Engineer: The target is a bacterial DUF3299 domain-containing protein: MSQFPQSLRAWNTPAFQTVLKQEIEQLDAGYLPLQRGLSSSSYVTDRPFQAMIISVNEEAGLIRAKAGIFYTGIIAGCSCADDPTPIDEQTEYCVIRFDIDSTTAEATVTLLEE

The starting antibody Fv is: VH: QVQLVQSGAEVKKPGSSVKVSCKASGYTFNDLAIHWVRQAPGQGLEWMGEIEPLSDKTDYNQRFKGRVTITADESTSTAYMELSSLRSEDTAVYYCARMSYDYLNGLDIWGQGTLVTVSS VL: DIVMTQTPLSLSVTPGQPASISCRSSQSFKHLIADLLLHWYLQKPGQSPQLLIYEVSKRFSGVPDRFSGSGSGTDFTLKISRVEAEDVGVYYCMQAMPNLVTFGQGTKLEIK

Modelled complex:
Amino acid sequence: MSQFPQSLRAWNTPAFQTVLKQEIEQLDAGYLPLQRGLSSSSYVTDRPFQAMIISVNEEAGLIRAKAGIFYTGIIAGCSCADDPTPIDEQTEYCVIRFDIDSTTAEATVTLLEE
Amino acid sequence: QVQLVQSGAEVKKPGSSVKVSCKASGYTFNDLAIHWVRQAPGQGLEWMGEIEPLSDKTDYNQRFKGRVTITADESTSTAYMELSSLRSEDTAVYYCARMSYDYLNGLDIWGQGTLVTVSS
Amino acid sequence: DIVMTQTPLSLSVTPGQPASISCRSSQSFKHLIADLLLHWYLQKPGQSPQLLIYEVSKRFSGVPDRFSGSGSGTDFTLKISRVEAEDVGVYYCMQAMPNLVTFGQGTKLEIK
Repeated sequence: MSQFPQSLRAWNTPAFQTVLKQEIEQLDAGYLPLQRGLSSSSYVTDRPFQAMIISVNEEAGLIRAKAGIFYTGIIAGCSCADDPTPIDEQTEYCVIRFDIDSTTAEATVTLLEE
Repeated sequence: QVQLVQSGAEVKKPGSSVKVSCKASGYTFNDLAIHWVRQAPGQGLEWMGEIEPLSDKTDYNQRFKGRVTITADESTSTAYMELSSLRSEDTAVYYCARMSYDYLNGLDIWGQGTLVTVSS
Repeated sequence: DIVMTQTPLSLSVTPGQPASISCRSSQSFKHLIADLLLHWYLQKPGQSPQLLIYEVSKRFSGVPDRFSGSGSGTDFTLKISRVEAEDVGVYYCMQAMPNLVTFGQGTKLEIK
């Protein structure tokens, strides 16, 4: 469930951005469009991602937040078990918009292109 | 108003540990991350790591290879950096600094620095 | 890991003349907003570093307008249009990646 109850409770407090960052980072990466956000890698890894809050505003009953997501991808290569070649991991970055319903704390997630 | 005040200078022997404190005032301690940066004599700035006090989440520079431990005490609004297995190369001024979302993770407030001298 | 390379490492400037400091990142995220994680600090003699320029080009509070920053991708520049005696110190660029912060080596500015 993409819900942000702690962020909603922190809305209009100085803690909001820190709380939002933490709730985003607690999400299962599978709820984020990270695969579509890749720039040079073939696949997203299972390493933890990091979030950076870029901007927040309020519009028509929504809390709208842009976050930069720093994560890890791998370039496709041999997956043979007996190949000693290190996997080539790369740092990936994308921008995701979270539209959080100010009543229910439910959010929609949109990958932003740029 | 907003300030970070660090503990005093220390003289240590090789192989020992040092723990530097950083007391925050003028803002809510849990709201923002605290970073640790050191500067050896005549050298540049070197990032050591950070802590988010609200979650106790830490990130460390791999160059220190598990020798650094950063902690935070919300009840006293104080962050700590402990560096173990000290060597003479660890002689430096150690700074704490506050991250700010207003400046896109820029470090807007710095402590006064703590000189740690490692000598036999 | 990201490496930030500053040039020059030292410069000596006659008062009133311009100065320019370059900072190059070993990596770009190919995203305009991610490139804004580039900040500049000034460490005056005997002092802690202080934030000078944030988000590539924005002046921190109290910073004179003779300081300007520019750049994108991997190449960033700090300029001082007319150097004054109070500008003496070491200038650092910094990349503020959320889980890894990286400083350039520093550029020492002196008055000639």

Analyst: All structures and binding effects discussed here are predicted by computation rather than measured.

Engineer: Numbering each chain sequentially, what does VL alanine 34 to leucine do?

Analyst: It is computed to be neutral, so alanine stays. Alanine rests against target Tyr93, and leucine reaches Phe70 as well. However, VL Phe29 loses both of those rings and VL His31 loses target Glu114, so the larger side chain seems only to trade contacts with its neighbors.

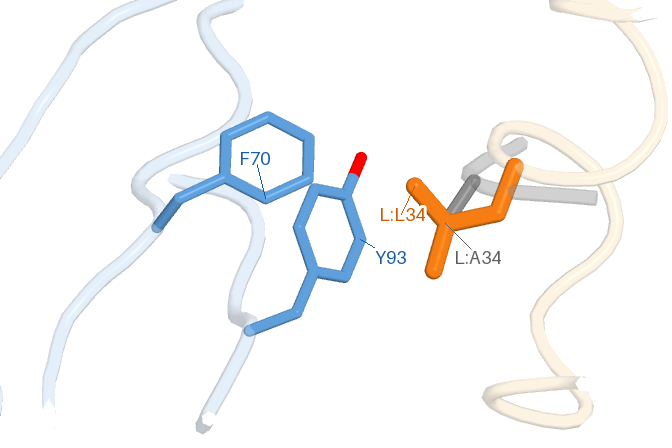
VL alanine 34 to leucine, with the old side chain gray, the new one orange, and target Phe70 and Tyr93 blue. These views use one predicted model apiece and draw its polar contacts as dashes; the discussion ignores those that don't recur across predictions.

Engineer: What about VL glutamine 27 to tyrosine together with VL leucine 37 to tyrosine?

Analyst: The pair is computed to be strongly unfavorable and is dropped. Gln27 only grazes target Thr91, while Leu37 lies against target Met52 and Phe70. The variant has no reliably predicted binding arrangement, so contacts cannot explain the result or assign blame.

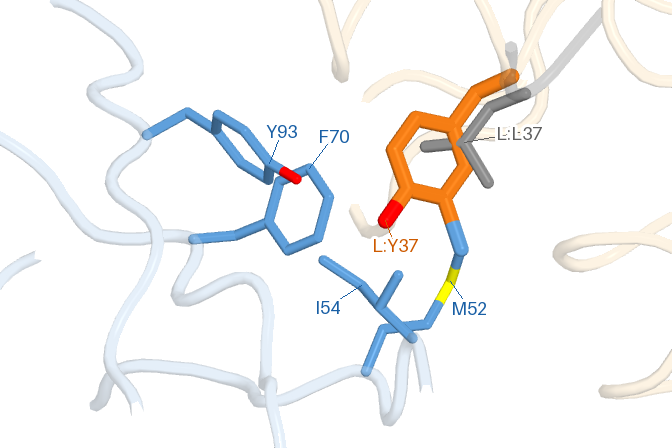
VL leucine 37 to tyrosine, with target Met52, Ile54, Phe70 and Tyr93.

Engineer: And VH serine 55 to tyrosine?

Analyst: This is computed to be strongly favorable, and the variant becomes the parent sequence. The serine, in CDR-H2, hardly reaches target Gln22. Tyrosine lies across Thr18, Val19 and Gln22 on a target helix, and VH Tyr101 picks up target Ile53. The broad ring probably covers surface that serine leaves exposed.

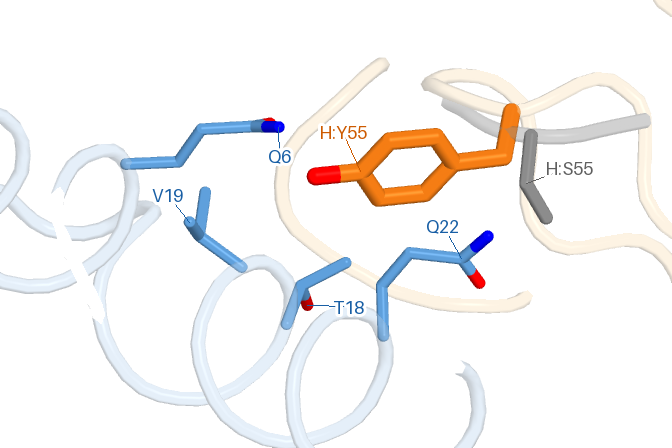
VH serine 55 to tyrosine, with target Gln6, Thr18, Val19 and Gln22.

Engineer: How does VL phenylalanine 29 to methionine compare with that parent?

Analyst: It is computed to be unfavorable, so phenylalanine remains. The CDR-L1 ring nestles against target Phe70, Thr91 and Tyr93, whereas methionine holds no lasting contact. VL Ile33 gains target Tyr93, but VL His31 loses Glu114. A flexible chain seems a poor substitute for a rigid ring on this aromatic patch.

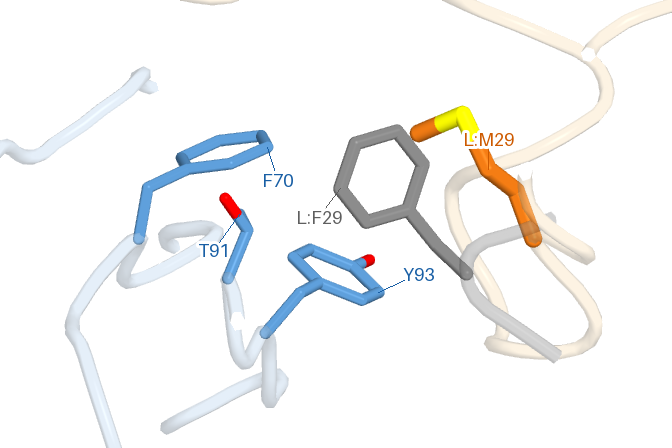
VL phenylalanine 29 to methionine, with target Phe70, Thr91 and Tyr93.

Engineer: What does VL leucine 37 to tyrosine do alone?

Analyst: The mutation is computed to be unfavorable and is not kept. Tyrosine meets target Met52 and Phe70 as leucine does, and VL Asn99 gains a hydrogen bond to target Gln50. But VH Tyr101 loses its packing and hydrogen bond with target Thr18, suggesting that bulk here disturbs the fit elsewhere.

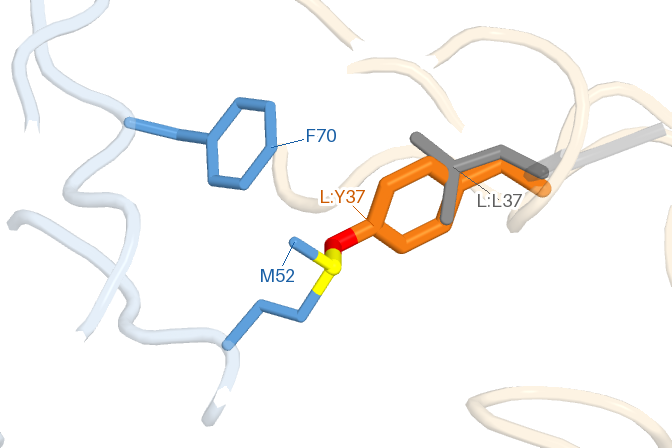
VL leucine 37 to tyrosine beside target Met52 and Phe70, with the old binder overlaid on the new pose.

Engineer: What happens with VL isoleucine 33 to serine?

Analyst: Serine is computed to be strongly favorable and joins the parent sequence. Isoleucine's hydrophobic contacts with target Ile54 and Val95 give way to a hydrogen bond with Tyr93, while VL Lys30 settles against target Ser39. A small polar side chain may both satisfy the tyrosine and let CDR-L1 sit better.

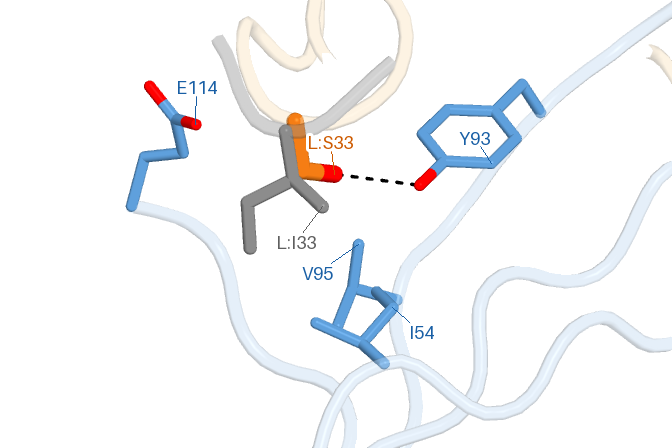
VL isoleucine 33 to serine, with target Ile54, Tyr93, Val95 and Glu114.

Engineer: And VL serine 33 to glutamate?

Analyst: That is computed to be strongly unfavorable, so serine stays. Glutamate touches target Ile54 and forms a salt bridge with Lys66, but the Tyr93 hydrogen bond disappears, as does the contact between VL Lys30 and target Ser39. The salt bridge may not repay those losses and the cost of drawing a charge out of water.

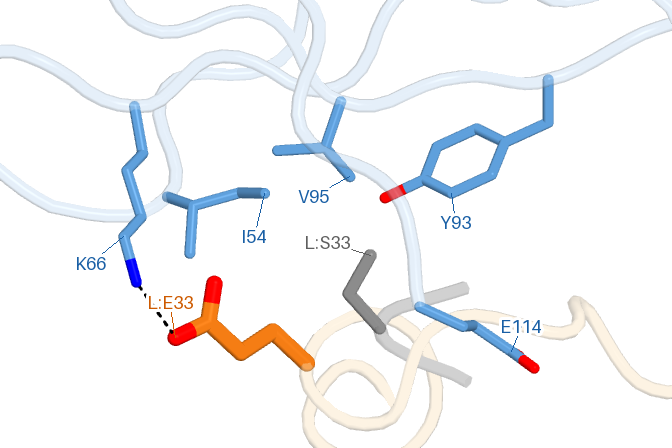
VL serine 33 to glutamate, with target Ile54, Lys66, Tyr93, Val95 and Glu114.

Engineer: How about VL serine 33 to leucine with VL asparagine 99 to leucine?

Analyst: Together they are computed to be unfavorable, and neither is kept. Leu33 exchanges the hydrogen bond for packing against target Met52, Phe70 and Tyr93. In CDR-L3, Leu99 keeps target Gln50 and adds Phe70 and Tyr71.

The binder also shifts. VH Asp31 leaves target Pro14, and VH Leu54 and Tyr55 leave Thr18. VH Glu52 and Leu54 meet target Gln22, with Glu52 nearing the similarly charged target Glu25. Extra VL packing seems to come at VH's expense, though neither mutation can be singled out.

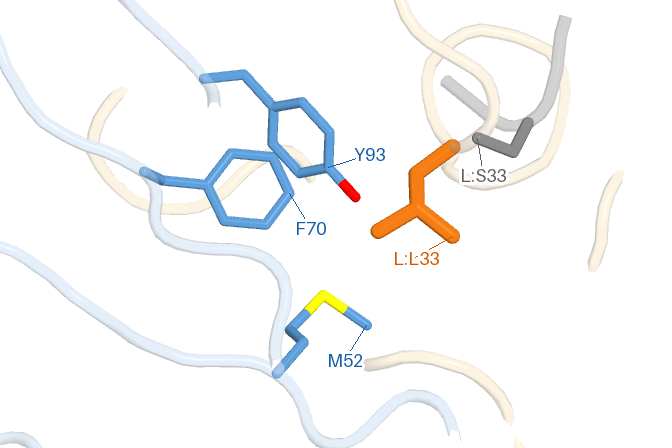
VL serine 33 to leucine beside target Met52, Phe70 and Tyr93, with the old binder overlaid on the new pose.

Engineer: What about VH aspartate 31 to alanine with VL leucine 32 to glutamate?

Analyst: This variant is computed to be favorable and becomes the parent sequence. Like aspartate, Ala31 in CDR-H1 contacts target Pro14 and Ala15 and makes a backbone hydrogen bond to Thr18. Leu32 only brushes target Glu114, and Glu32 has no stable partner. The benefit may be indirect: VH Thr28 gains target Pro14, and VL His31 hydrogen-bonds to the backbone of target Leu112. Which mutation matters is unresolved.

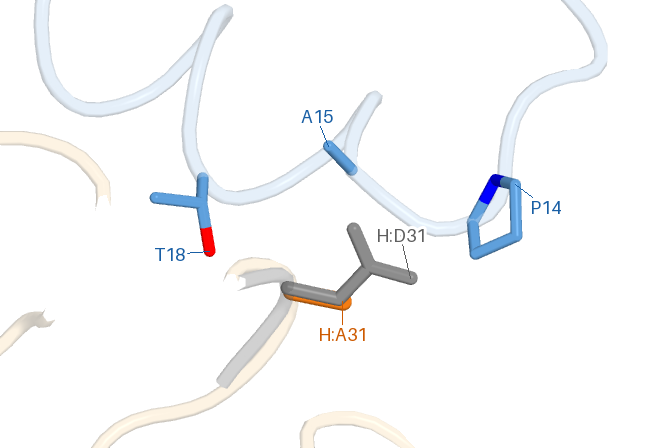
VH aspartate 31 to alanine, with target Pro14, Ala15 and Thr18.

Engineer: How does VL histidine 31 to glutamate fare?

Analyst: It is computed to make little difference, so histidine stays. Glutamate retains target Tyr93, Val95 and Glu114 but gives up Glu113 and the Leu112 hydrogen bond. That bond therefore looks dispensable. The contacts do not explain why an acid is tolerated beside the target's acidic tail.

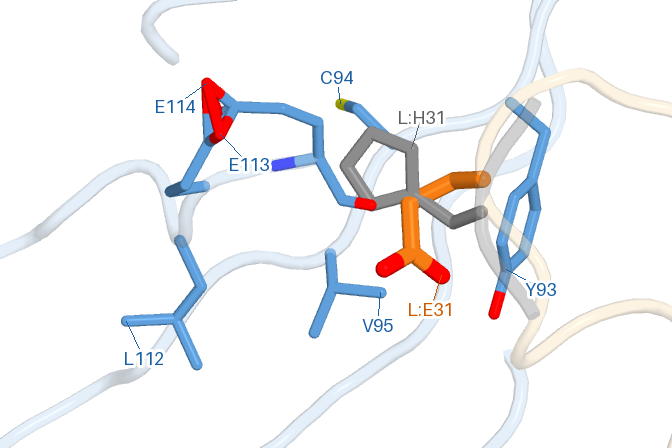
VL histidine 31 to glutamate, with target Tyr93, Val95, Leu112, Glu113 and Glu114.

Engineer: And VH threonine 28 to glutamine?

Analyst: The effect is computed to be neutral, leaving the parent sequence unchanged. Both side chains lean on target Pro14, and glutamine's extra length finds no new partner.

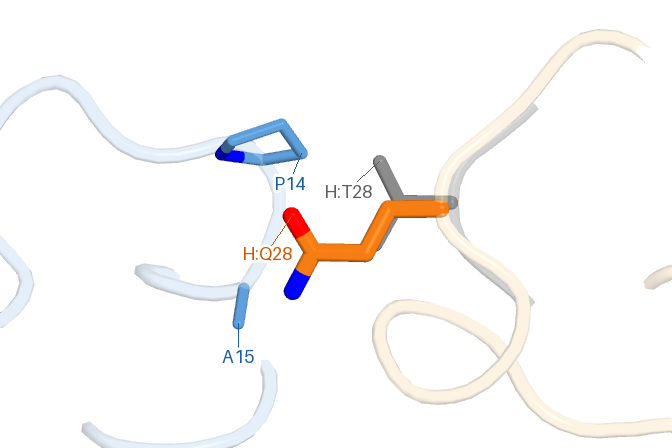
VH threonine 28 to glutamine, with target Pro14 and Ala15.

Engineer: What comes of VH alanine 31 to leucine plus VH asparagine 105 to glutamine?

Analyst: The combination is computed to be unfavorable and is set aside. Leu31 repeats alanine's contacts, and position 105 in CDR-H3 skims target Met52 either way. VL Met97 gains target Thr91, but VH Thr28, Tyr55 and Tyr101 lose target Pro14, Val19 and Ile53, respectively. Added bulk from either mutation may unsettle the VH loops.

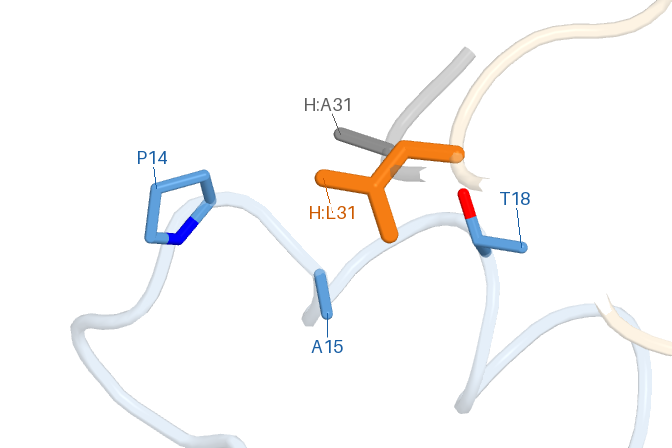
VH alanine 31 to leucine, with target Pro14, Ala15 and Thr18.

Engineer: What does VL leucine 37 to glycine do?

Analyst: Glycine is computed to be about equivalent, and leucine is retained. Its packing with target Met52 and Phe70 vanishes, along with the bond from VL His31 to target Leu112, while VL Pro98 gains target Ala51. Given the tyrosine result, this position seems to tolerate lost volume better than added volume.

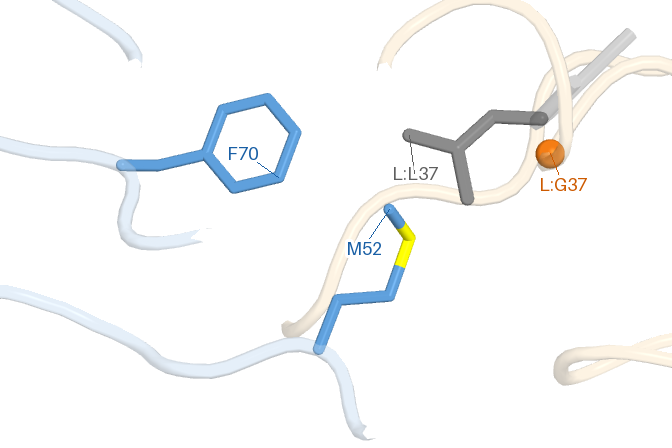
VL leucine 37 to glycine, with target Met52 and Phe70.

Engineer: And VH glutamate 52 to histidine with VL histidine 31 to serine?

Analyst: These are computed to be neutral overall and are not carried forward. His52 loses the salt bridge to target Lys21 and scarcely reaches it or Thr18. Ser31 keeps target Tyr93 and hydrogen-bonds to Glu114, shedding histidine's other contacts. VL Pro98 gains target Met52, and VL Lys30 loses Ser39. The salt bridge may be replaceable, although opposing effects could be cancelling.

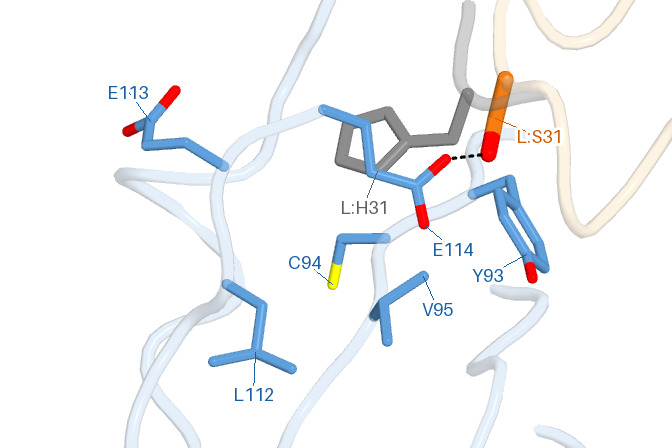
VL histidine 31 to serine, with target Tyr93, Val95, Leu112, Glu113 and Glu114.

Engineer: Which variant ranks highest overall?

Analyst: The one combining VH serine 55 to tyrosine, VH aspartate 31 to alanine, VL isoleucine 33 to serine and VL leucine 32 to glutamate. It is computed to be strongly favorable against the start, with a confidently predicted interface.

Its sequence is: VH: QVQLVQSGAEVKKPGSSVKVSCKASGYTFNALAIHWVRQAPGQGLEWMGEIEPLYDKTDYNQRFKGRVTITADESTSTAYMELSSLRSEDTAVYYCARMSYDYLNGLDIWGQGTLVTVSS VL: DIVMTQTPLSLSVTPGQPASISCRSSQSFKHESADLLLHWYLQKPGQSPQLLIYEVSKRFSGVPDRFSGSGSGTDFTLKISRVEAEDVGVYYCMQAMPNLVTFGQGTKLEIK

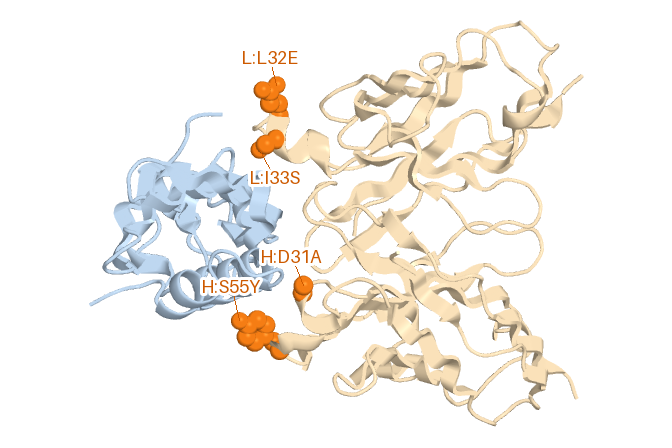
The whole final complex, with the target pale blue, the binder pale orange, and side chains differing from the start as orange spheres.

Engineer: So what does this target want from a binder?

Analyst: The predictions favor aromatic rings on two patches. VH Tyr55 and Tyr101 cover the target helix around Thr18, while VL Phe29 meets the strand residues Phe70, Thr91 and Tyr93. At VL 33 they favor a small hydrogen-bonding partner for target Tyr93, with serine well ahead of isoleucine or glutamate. VH Ala31 and VL Glu32 are supported only as a pair. VH 28, VL 31 and VL 34 tolerate the substitutions tried, and VL 37 accepts leucine or glycine.

The predictions argue against methionine at VL 29, tyrosine at VL 37, and added bulk that loosens VH's modelled hold on the helix, even where it brings new contacts.